Interviewer: The target is an NYN domain-containing protein: MATVAQSIKLAVLIDADNTSPNIVCFILAEIAKFGTASVKRAYGDWTSPGLNRWKTPLLENSIQPMQQFIYTTGKNLTDSAMIIDAMDLLYSKNFNGFYIISSDSDFT

The starting nanobody is: EVQLVESGGGLVQPGGSLRLSCAASGFTSSRVILAWFRQAPGKEREGVSGISSSDGSTYYADSVKGRFTISSDNAKNTVYLQMNSLRPEDTAVYYCARIELLPDGGRIRISEEYWGKGTLVTVSS

The predicted pose of the binder on its target:
């Protein structure tokens, strides 16, 4: 019986509203050294001009933009959408691991 | 226990230079990104520069390219930010952060648990 090399299939979920595309692209390059990131999603309000810097990085890195509407409560709304998608992907059993990239702007 | 200690901040005139240091302790020899962030009064924290521990690749925000240089000394677990041609808009508290990448995934958060107390840089005449 031949030994089958295990491929690490990864999903990367990104909070675009709270991260810079340049640092995220650097993180993606590091993740690519561990496995194949076959799903890359960036969550945010893409109608906002604050995310215009993401246009080229989305295309160049094959990142799917996931539209989230801005709510008036809580800074965890994008995190909740990302967690729900991560759970759905886990139930599909198509992935060996997940990276969730978010920024915490709280300082104390 | 992970500990990050920033130093090297101070008051400097426009056009001057400072070198920031971030000494790390309690880290394992895992694949990491070491990064500098800054937060000006009344603004959100923004990424300034980063360096990969695996191959030394670097990142710079557009606002600092050509003026700032990141480097590391892996034997001392220390990352440096050389800041030249400083401008008043560089005034901020500078934080270093460590981003660990596990081989099969994990949550990457930039949180207070992975940040030092910061070092203040004031650029003013």
């Amino acid at each position: 019986m031949a030994t089958v090399a295990q491929s690490i299939k990864l999903a990367v979920l990104i909070d675009a509203d709270n991260t810079s595309p340049n640092i995220v692209c650097f993180i993606l390059a590091e993740i690519a050294k561990f496995g194949t990131a076959s799903v890359k999603r960036a969550y945010g309000d893409w109608t906002s001009p604050g995310l215009n810097r993401w246009k080229t990085p989305l295309l160049e890195n094959s990142i799917q933009p996931m539209q989230q509407f801005i709510y008036t409560t809580g800074k965890n709304l994008t995190d909740s959408a990302m967690i729900i998608d991560a759970m759905d992907l886990l139930y599909s059993k198509n992935f060996n691991g997940f990276y969730i990239i978010s920024s915490d702007s709280d300082f104390t | 226990e992970v500990q990050l200690v920033e130093s090297g901040g101070g008051l400097v005139q426009p056009g001057g230079s400072l070198r920031l240091s971030c000494a790390a302790s309690g880290f394992t020899s895992s694949r990491v990104i070491l990064a500098w962030f800054r937060q000006a009064p009344g603004k959100e924290r923004e990424g300034v520069s980063g360096i990969s521990s695996s191959d030394g690749s670097t990142y710079y925000a557009d606002s600092v390219k050509g003026r700032f240089t990141i480097s590391s000394d892996n034997a001392k677990n220390t990352v440096y930010l050389q800041m030249n041609s400083l401008r008043p808009e560089d005034t901020a508290v500078y934080y270093c952060a460590r981003i660990e990448l596990l081989p099969d995934g994990g949550r990457i958060r930039i949180s207070e648990e992975y940040w030092g107390k910061g070092t203040l840089v004031t650029v003013s005449s």

Designer: All structures and binding changes here are computed predictions, not experimental observations.

Interviewer: Numbering each chain sequentially, what does G105->A do in the binder's CDR3?

Designer: G105 only grazes target F98 and Y99. Predicted binding is about unchanged, so the parent stays. Alanine finds no lasting contact, which suggests its methyl group adds little.

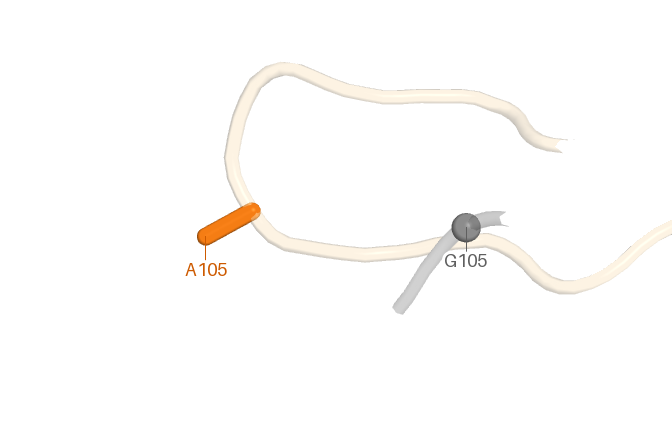
G105->A, parent overlaid on the mutant pose, with the old residue gray and the new orange; target residues, otherwise blue, are too distant to appear. Here and below, any dashes link polar atoms that lie close in one sampled model; some don't hold up in repeat predictions, and the text doesn't count them.

Interviewer: What about D55->N in CDR2 with E112->F in CDR3?

Designer: D55 forms a salt bridge with target K33, near the like-charged E30, while E112 has no steady partner. The mutant is predicted to bind worse and is dropped. Its pose is uncertain. Losing the salt bridge may matter, but the two effects cannot be separated.

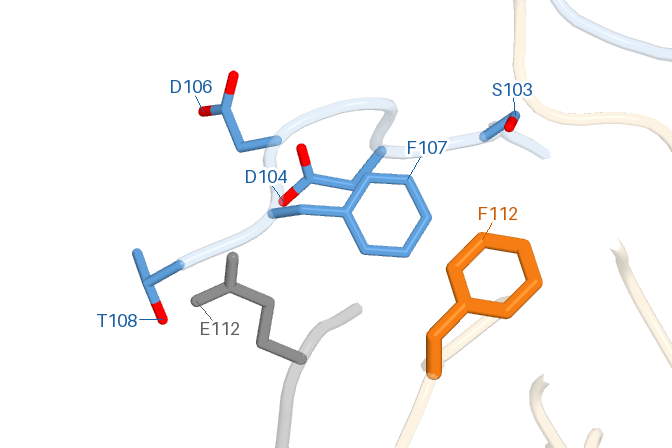
E112->F overlaid on the parent pose, near target D104, D106 and F107.

Interviewer: And G50->V in CDR2 with P103->I in CDR3?

Designer: G50 brushes target F26, and P103 rests against target F34. This mutant is less likely to bind, by the model, so the parent stays. Either branched side chain might crowd its surroundings, but there is no reliable pose to tell.

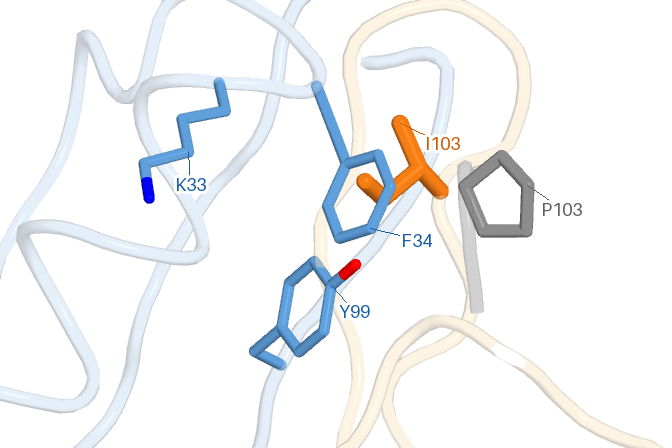
P103->I overlaid on the parent pose, near target K33, F34 and Y99.

Interviewer: What happens with Y59->L in CDR2?

Designer: Y59 lies against target F26. The prediction hardly moves, and tyrosine is retained. Leucine also reaches F26, so that contact apparently does not require an aromatic ring.

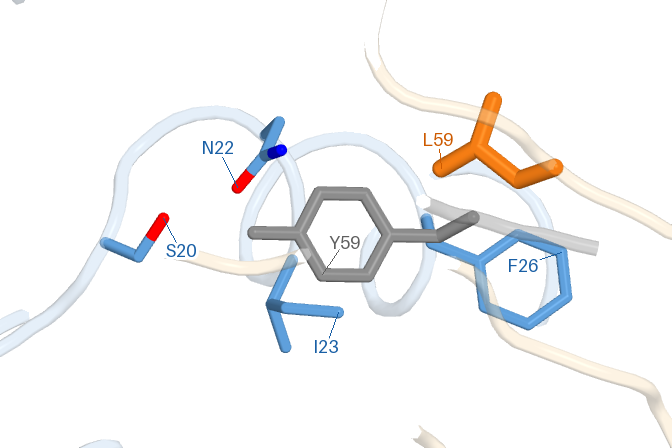
Y59->L with target N22, I23 and F26.

Interviewer: How about S52->R in CDR2 with D104->Q in CDR3?

Designer: S52 hydrogen-bonds to target E30, and binder D104 skims target N96, G97 and F98. The pair gives a predicted loss and is set aside. No dependable pose emerges. Arginine may be too large and too near the positive target K33, though the glutamine could also contribute.

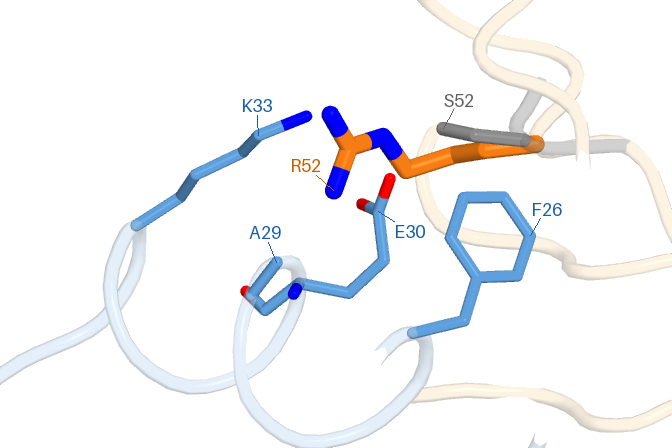
S52->R overlaid on the parent pose, near target F26, E30 and K33.

Interviewer: What does E112->N do alone?

Designer: E112 has no stable hold on the target. Binding is predicted to be similar, and the parent stays. Asparagine finds no partner either, so the charge seems dispensable.

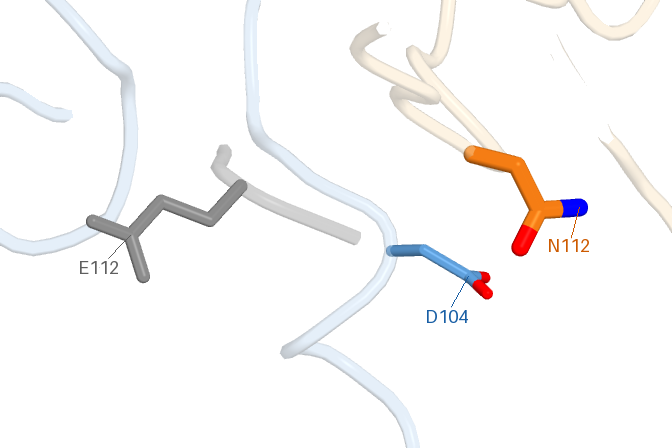
E112->N near target D104, with the parent overlaid on the mutant pose.

Interviewer: And reversing that charge with E112->K?

Designer: The same unengaged glutamate is replaced, and predicted binding is again about level, so lysine is not adopted. The pose is uncertain here, which makes this only tentative support for charge mattering little.

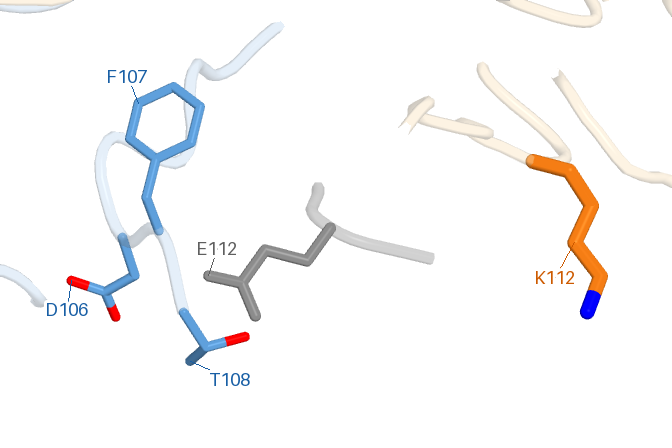
E112->K overlaid on the parent pose, near target D106, F107 and T108.

Interviewer: What about P103->M?

Designer: The CDR3 proline touches target F34. This mutant is predicted to bind better and becomes the parent. Methionine keeps F34 and adds target Y99, probably because its long, flexible side chain can fit against both rings. Elsewhere, binder S52 gains a hydrogen bond to target K33, while binder L101 loses contact with target E30 and F34.

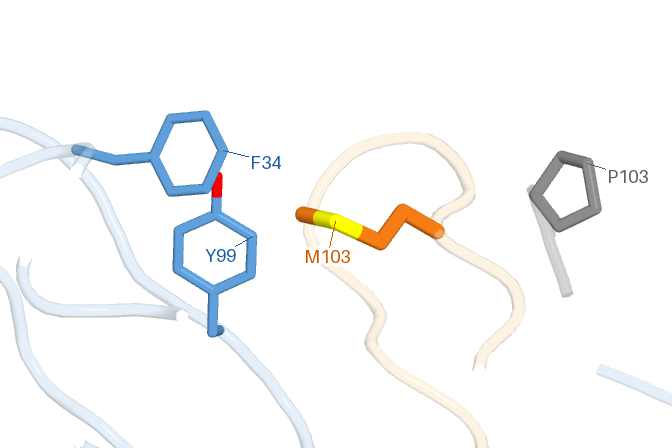
P103->M with target F34 and Y99, the parent overlaid on the mutant pose.

Interviewer: How does S52->T fare with I108->R in CDR3?

Designer: S52 hydrogen-bonds to target E30 and K33. I108 nestles against target I31 and Y99, and its backbone pairs with target I100 and S102. The predicted loss is large, and neither replacement is kept. There is no trustworthy pose. A charge in that hydrophobic site is a plausible cause, but threonine's share is unknown.

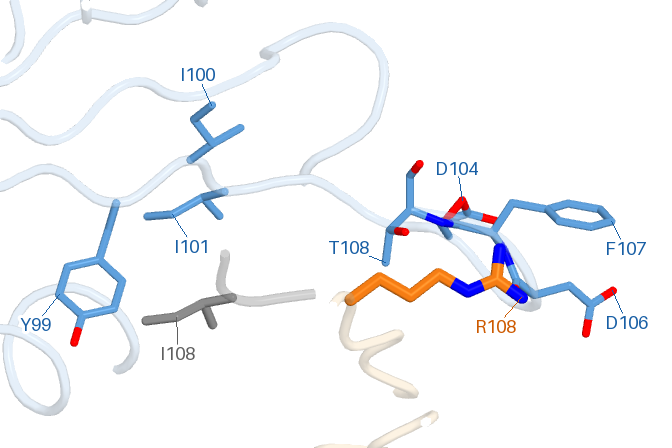
I108->R overlaid on the parent pose, near target Y99, I100 and I101.

Interviewer: And I33->F in CDR1 with S111->T in CDR3?

Designer: I33 contacts target F26, while S111 just reaches target D104. By the model, the mutant is less likely to bind, so the parent stays. Phenylalanine touches target F26 and E30, and threonine has no steady partner. These contacts do not explain the loss.

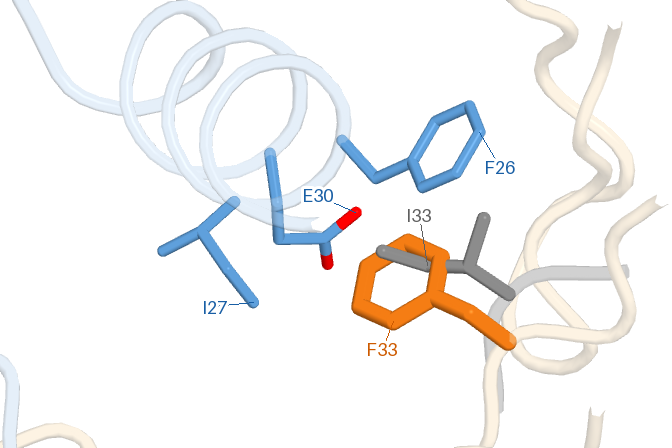
I33->F with target F26, I27 and E30.

Interviewer: What about L101->Y with E112->N, both in CDR3?

Designer: L101 sits against target I27, and E112 remains unengaged. The predicted gain is large, and both replacements enter the parent. Tyrosine keeps I27 and both touches and hydrogen-bonds to target E30, while N112 grazes target T108. Binder R107 gains a salt bridge to target D79 as binder R31 loses its bridge to E30.

Since E112->N alone changes little in the starting design, tyrosine is the likelier source. Its ring and hydroxyl seem to suit a helix face where hydrophobic and acidic residues adjoin.

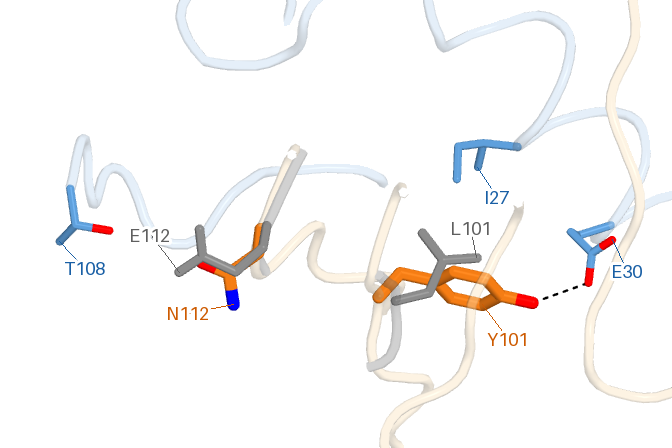
L101->Y and E112->N with target I27, E30 and T108.

Interviewer: What does I108->T do?

Designer: I108 now contacts target I27, I31 and Y99, alongside its backbone pairing. The mutant is predicted to bind far worse and is discarded. Threonine keeps the backbone hydrogen bonds to target I100 and S102 but loses the side-chain packing. It branches like isoleucine yet is smaller and polar, so hydrophobic bulk appears to be what this site needs.

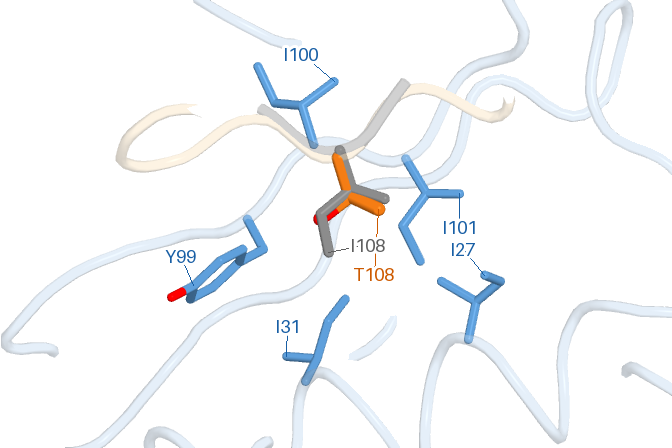
I108->T with target I27, I31 and Y99.

Interviewer: And I110->Y, further along CDR3?

Designer: I110 touches target I23, I27 and S103, and pairs its backbone with target S102 and D104. The model makes this mutant much less likely to bind, so isoleucine stays. Tyrosine reaches target T19 and hydrogen-bonds to the backbone of target S20, but gives up I27 and the backbone bond to D104. The larger ring probably pushes the loop away from its strand pairing.

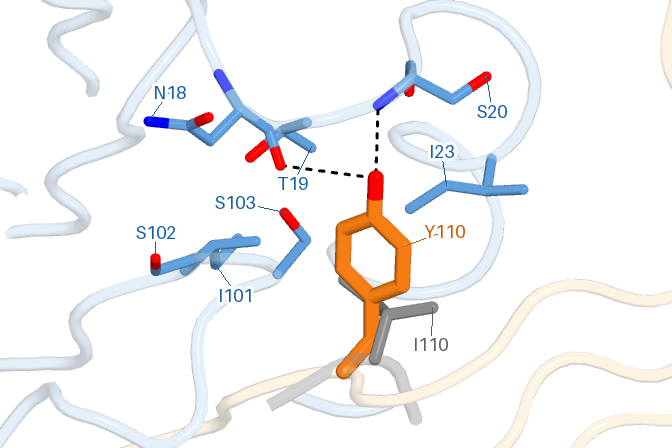
I110->Y with target T19, S20, I23 and S103.

Interviewer: How about D55->T with I108->S?

Designer: D55 makes its salt bridge with target K33, and I108 lies among target I27, I31 and Y99. A large predicted loss leaves the parent in place. The pose is unresolved. Serine plausibly fails to fill the hydrophobic site, as with I108->T, and removing the charge at 55 may add to the cost.

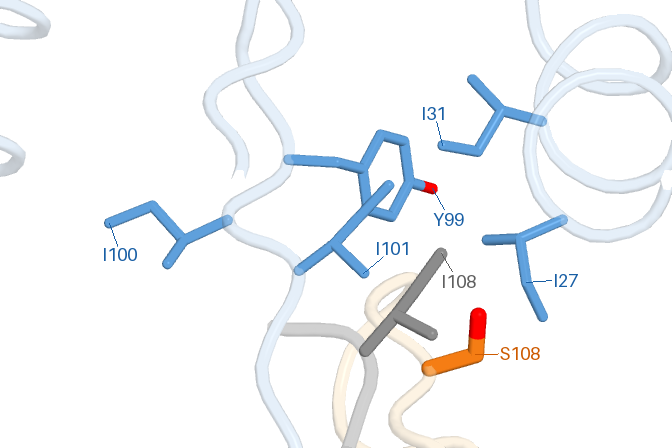
I108->S overlaid on the parent pose, near target I27, I31 and Y99.

Interviewer: What happens with I99->E in CDR3?

Designer: Binder I99 leans on target I23. Binding is predicted to be much worse, and the replacement is rejected. Glutamate still touches I23, but binder E113 no longer does, and the bridge from binder R107 to target D79 disappears. The likely cost is drawing a carboxylate out of water onto a hydrophobic surface.

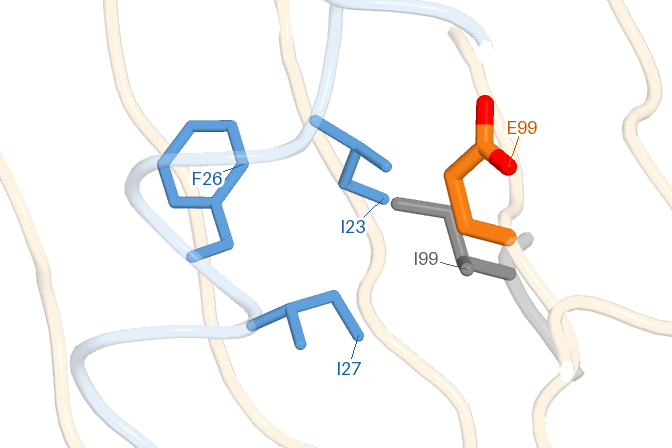
I99->E with target I23, F26 and I27.

Interviewer: And I33->H with S57->N in CDR2?

Designer: Binder I33 rests on target F26 and E30, and S57 hydrogen-bonds to target K33. This mutant is far less likely to bind, by the model, and is not carried forward. Without a reliable pose, poorer packing by the polar histidine and a disturbed hydrogen bond both remain possible.

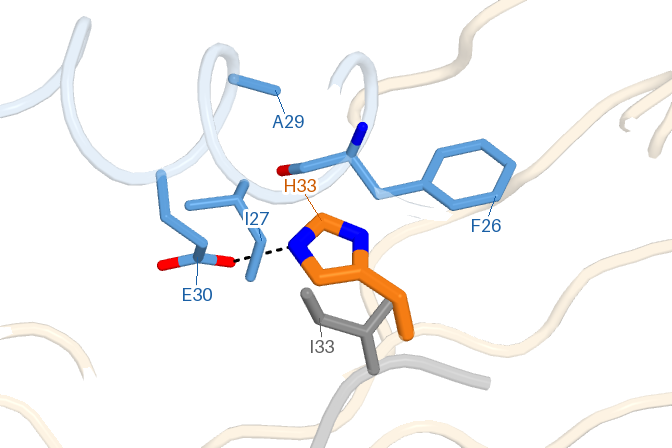
I33->H with target F26, I27, A29 and E30.

Interviewer: What about G106->R with E113->V, both in CDR3?

Designer: G106 pairs its backbone with target I100, and E113 touches target I23. The result is a predicted gain, and both replacements are kept. Arginine preserves the pairing and lies against target F98, while valine contacts target I23 and F107. Binder I110 also trades target I23 for F107. Covering more hydrophobic surface probably helps, though neither replacement can be credited alone.

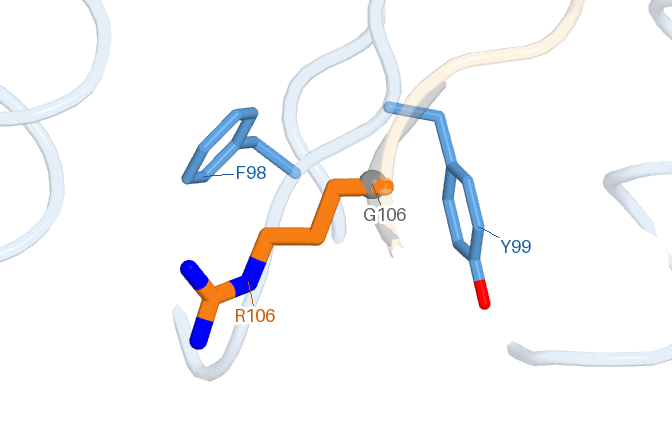
G106->R with target F98 and Y99.

Interviewer: Which design is best overall?

Designer: The one carrying L101->Y, P103->M, G106->R, E112->N and E113->V, which is predicted to bind far better than the start: EVQLVESGGGLVQPGGSLRLSCAASGFTSSRVILAWFRQAPGKEREGVSGISSSDGSTYYADSVKGRFTISSDNAKNTVYLQMNSLRPEDTAVYYCARIEYLMDGRRIRISNVYWGKGTLVTVSS

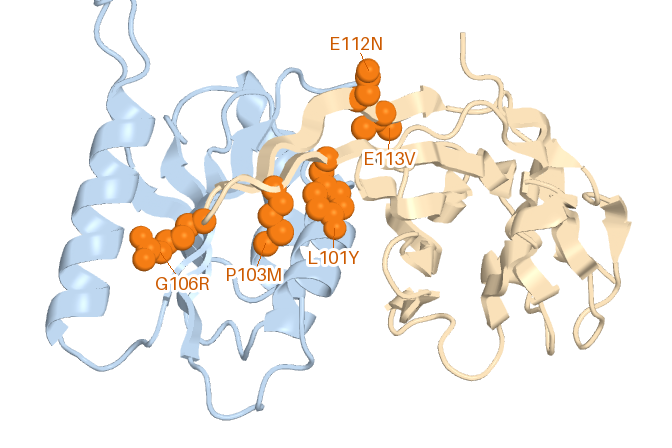
The whole final complex, with the target pale blue, the binder pale orange and the side chains that differ from the start as orange spheres.

Interviewer: What does this target want from a binder?

Designer: The predictions favor a CDR3 that pairs its backbone, through positions 106, 108 and 110, with target I100, S102 and D104, while laying hydrophobic side chains against the neighboring helix. Isoleucines at binder 99, 108 and 110 have the clearest support, since a single replacement at each brings a large predicted loss.

Around that core, they favor tyrosine at 101 for target I27 and E30, and a flexible methionine at 103 for target F34 and Y99. Arginine at 106 and valine at 113 are favored as a pair. The best design also keeps binder I33 against target F26, and the small polar S52, D55 and S57 around target E30 and K33, although the evidence for these comes from double mutants. Binder positions 59, 105 and 112 tolerate the single replacements tried.

The predictions argue against charge at 99, small or polar side chains at 108, and a bulky ring at 110. New contacts are not enough if they come at the expense of the core packing or the backbone pairing.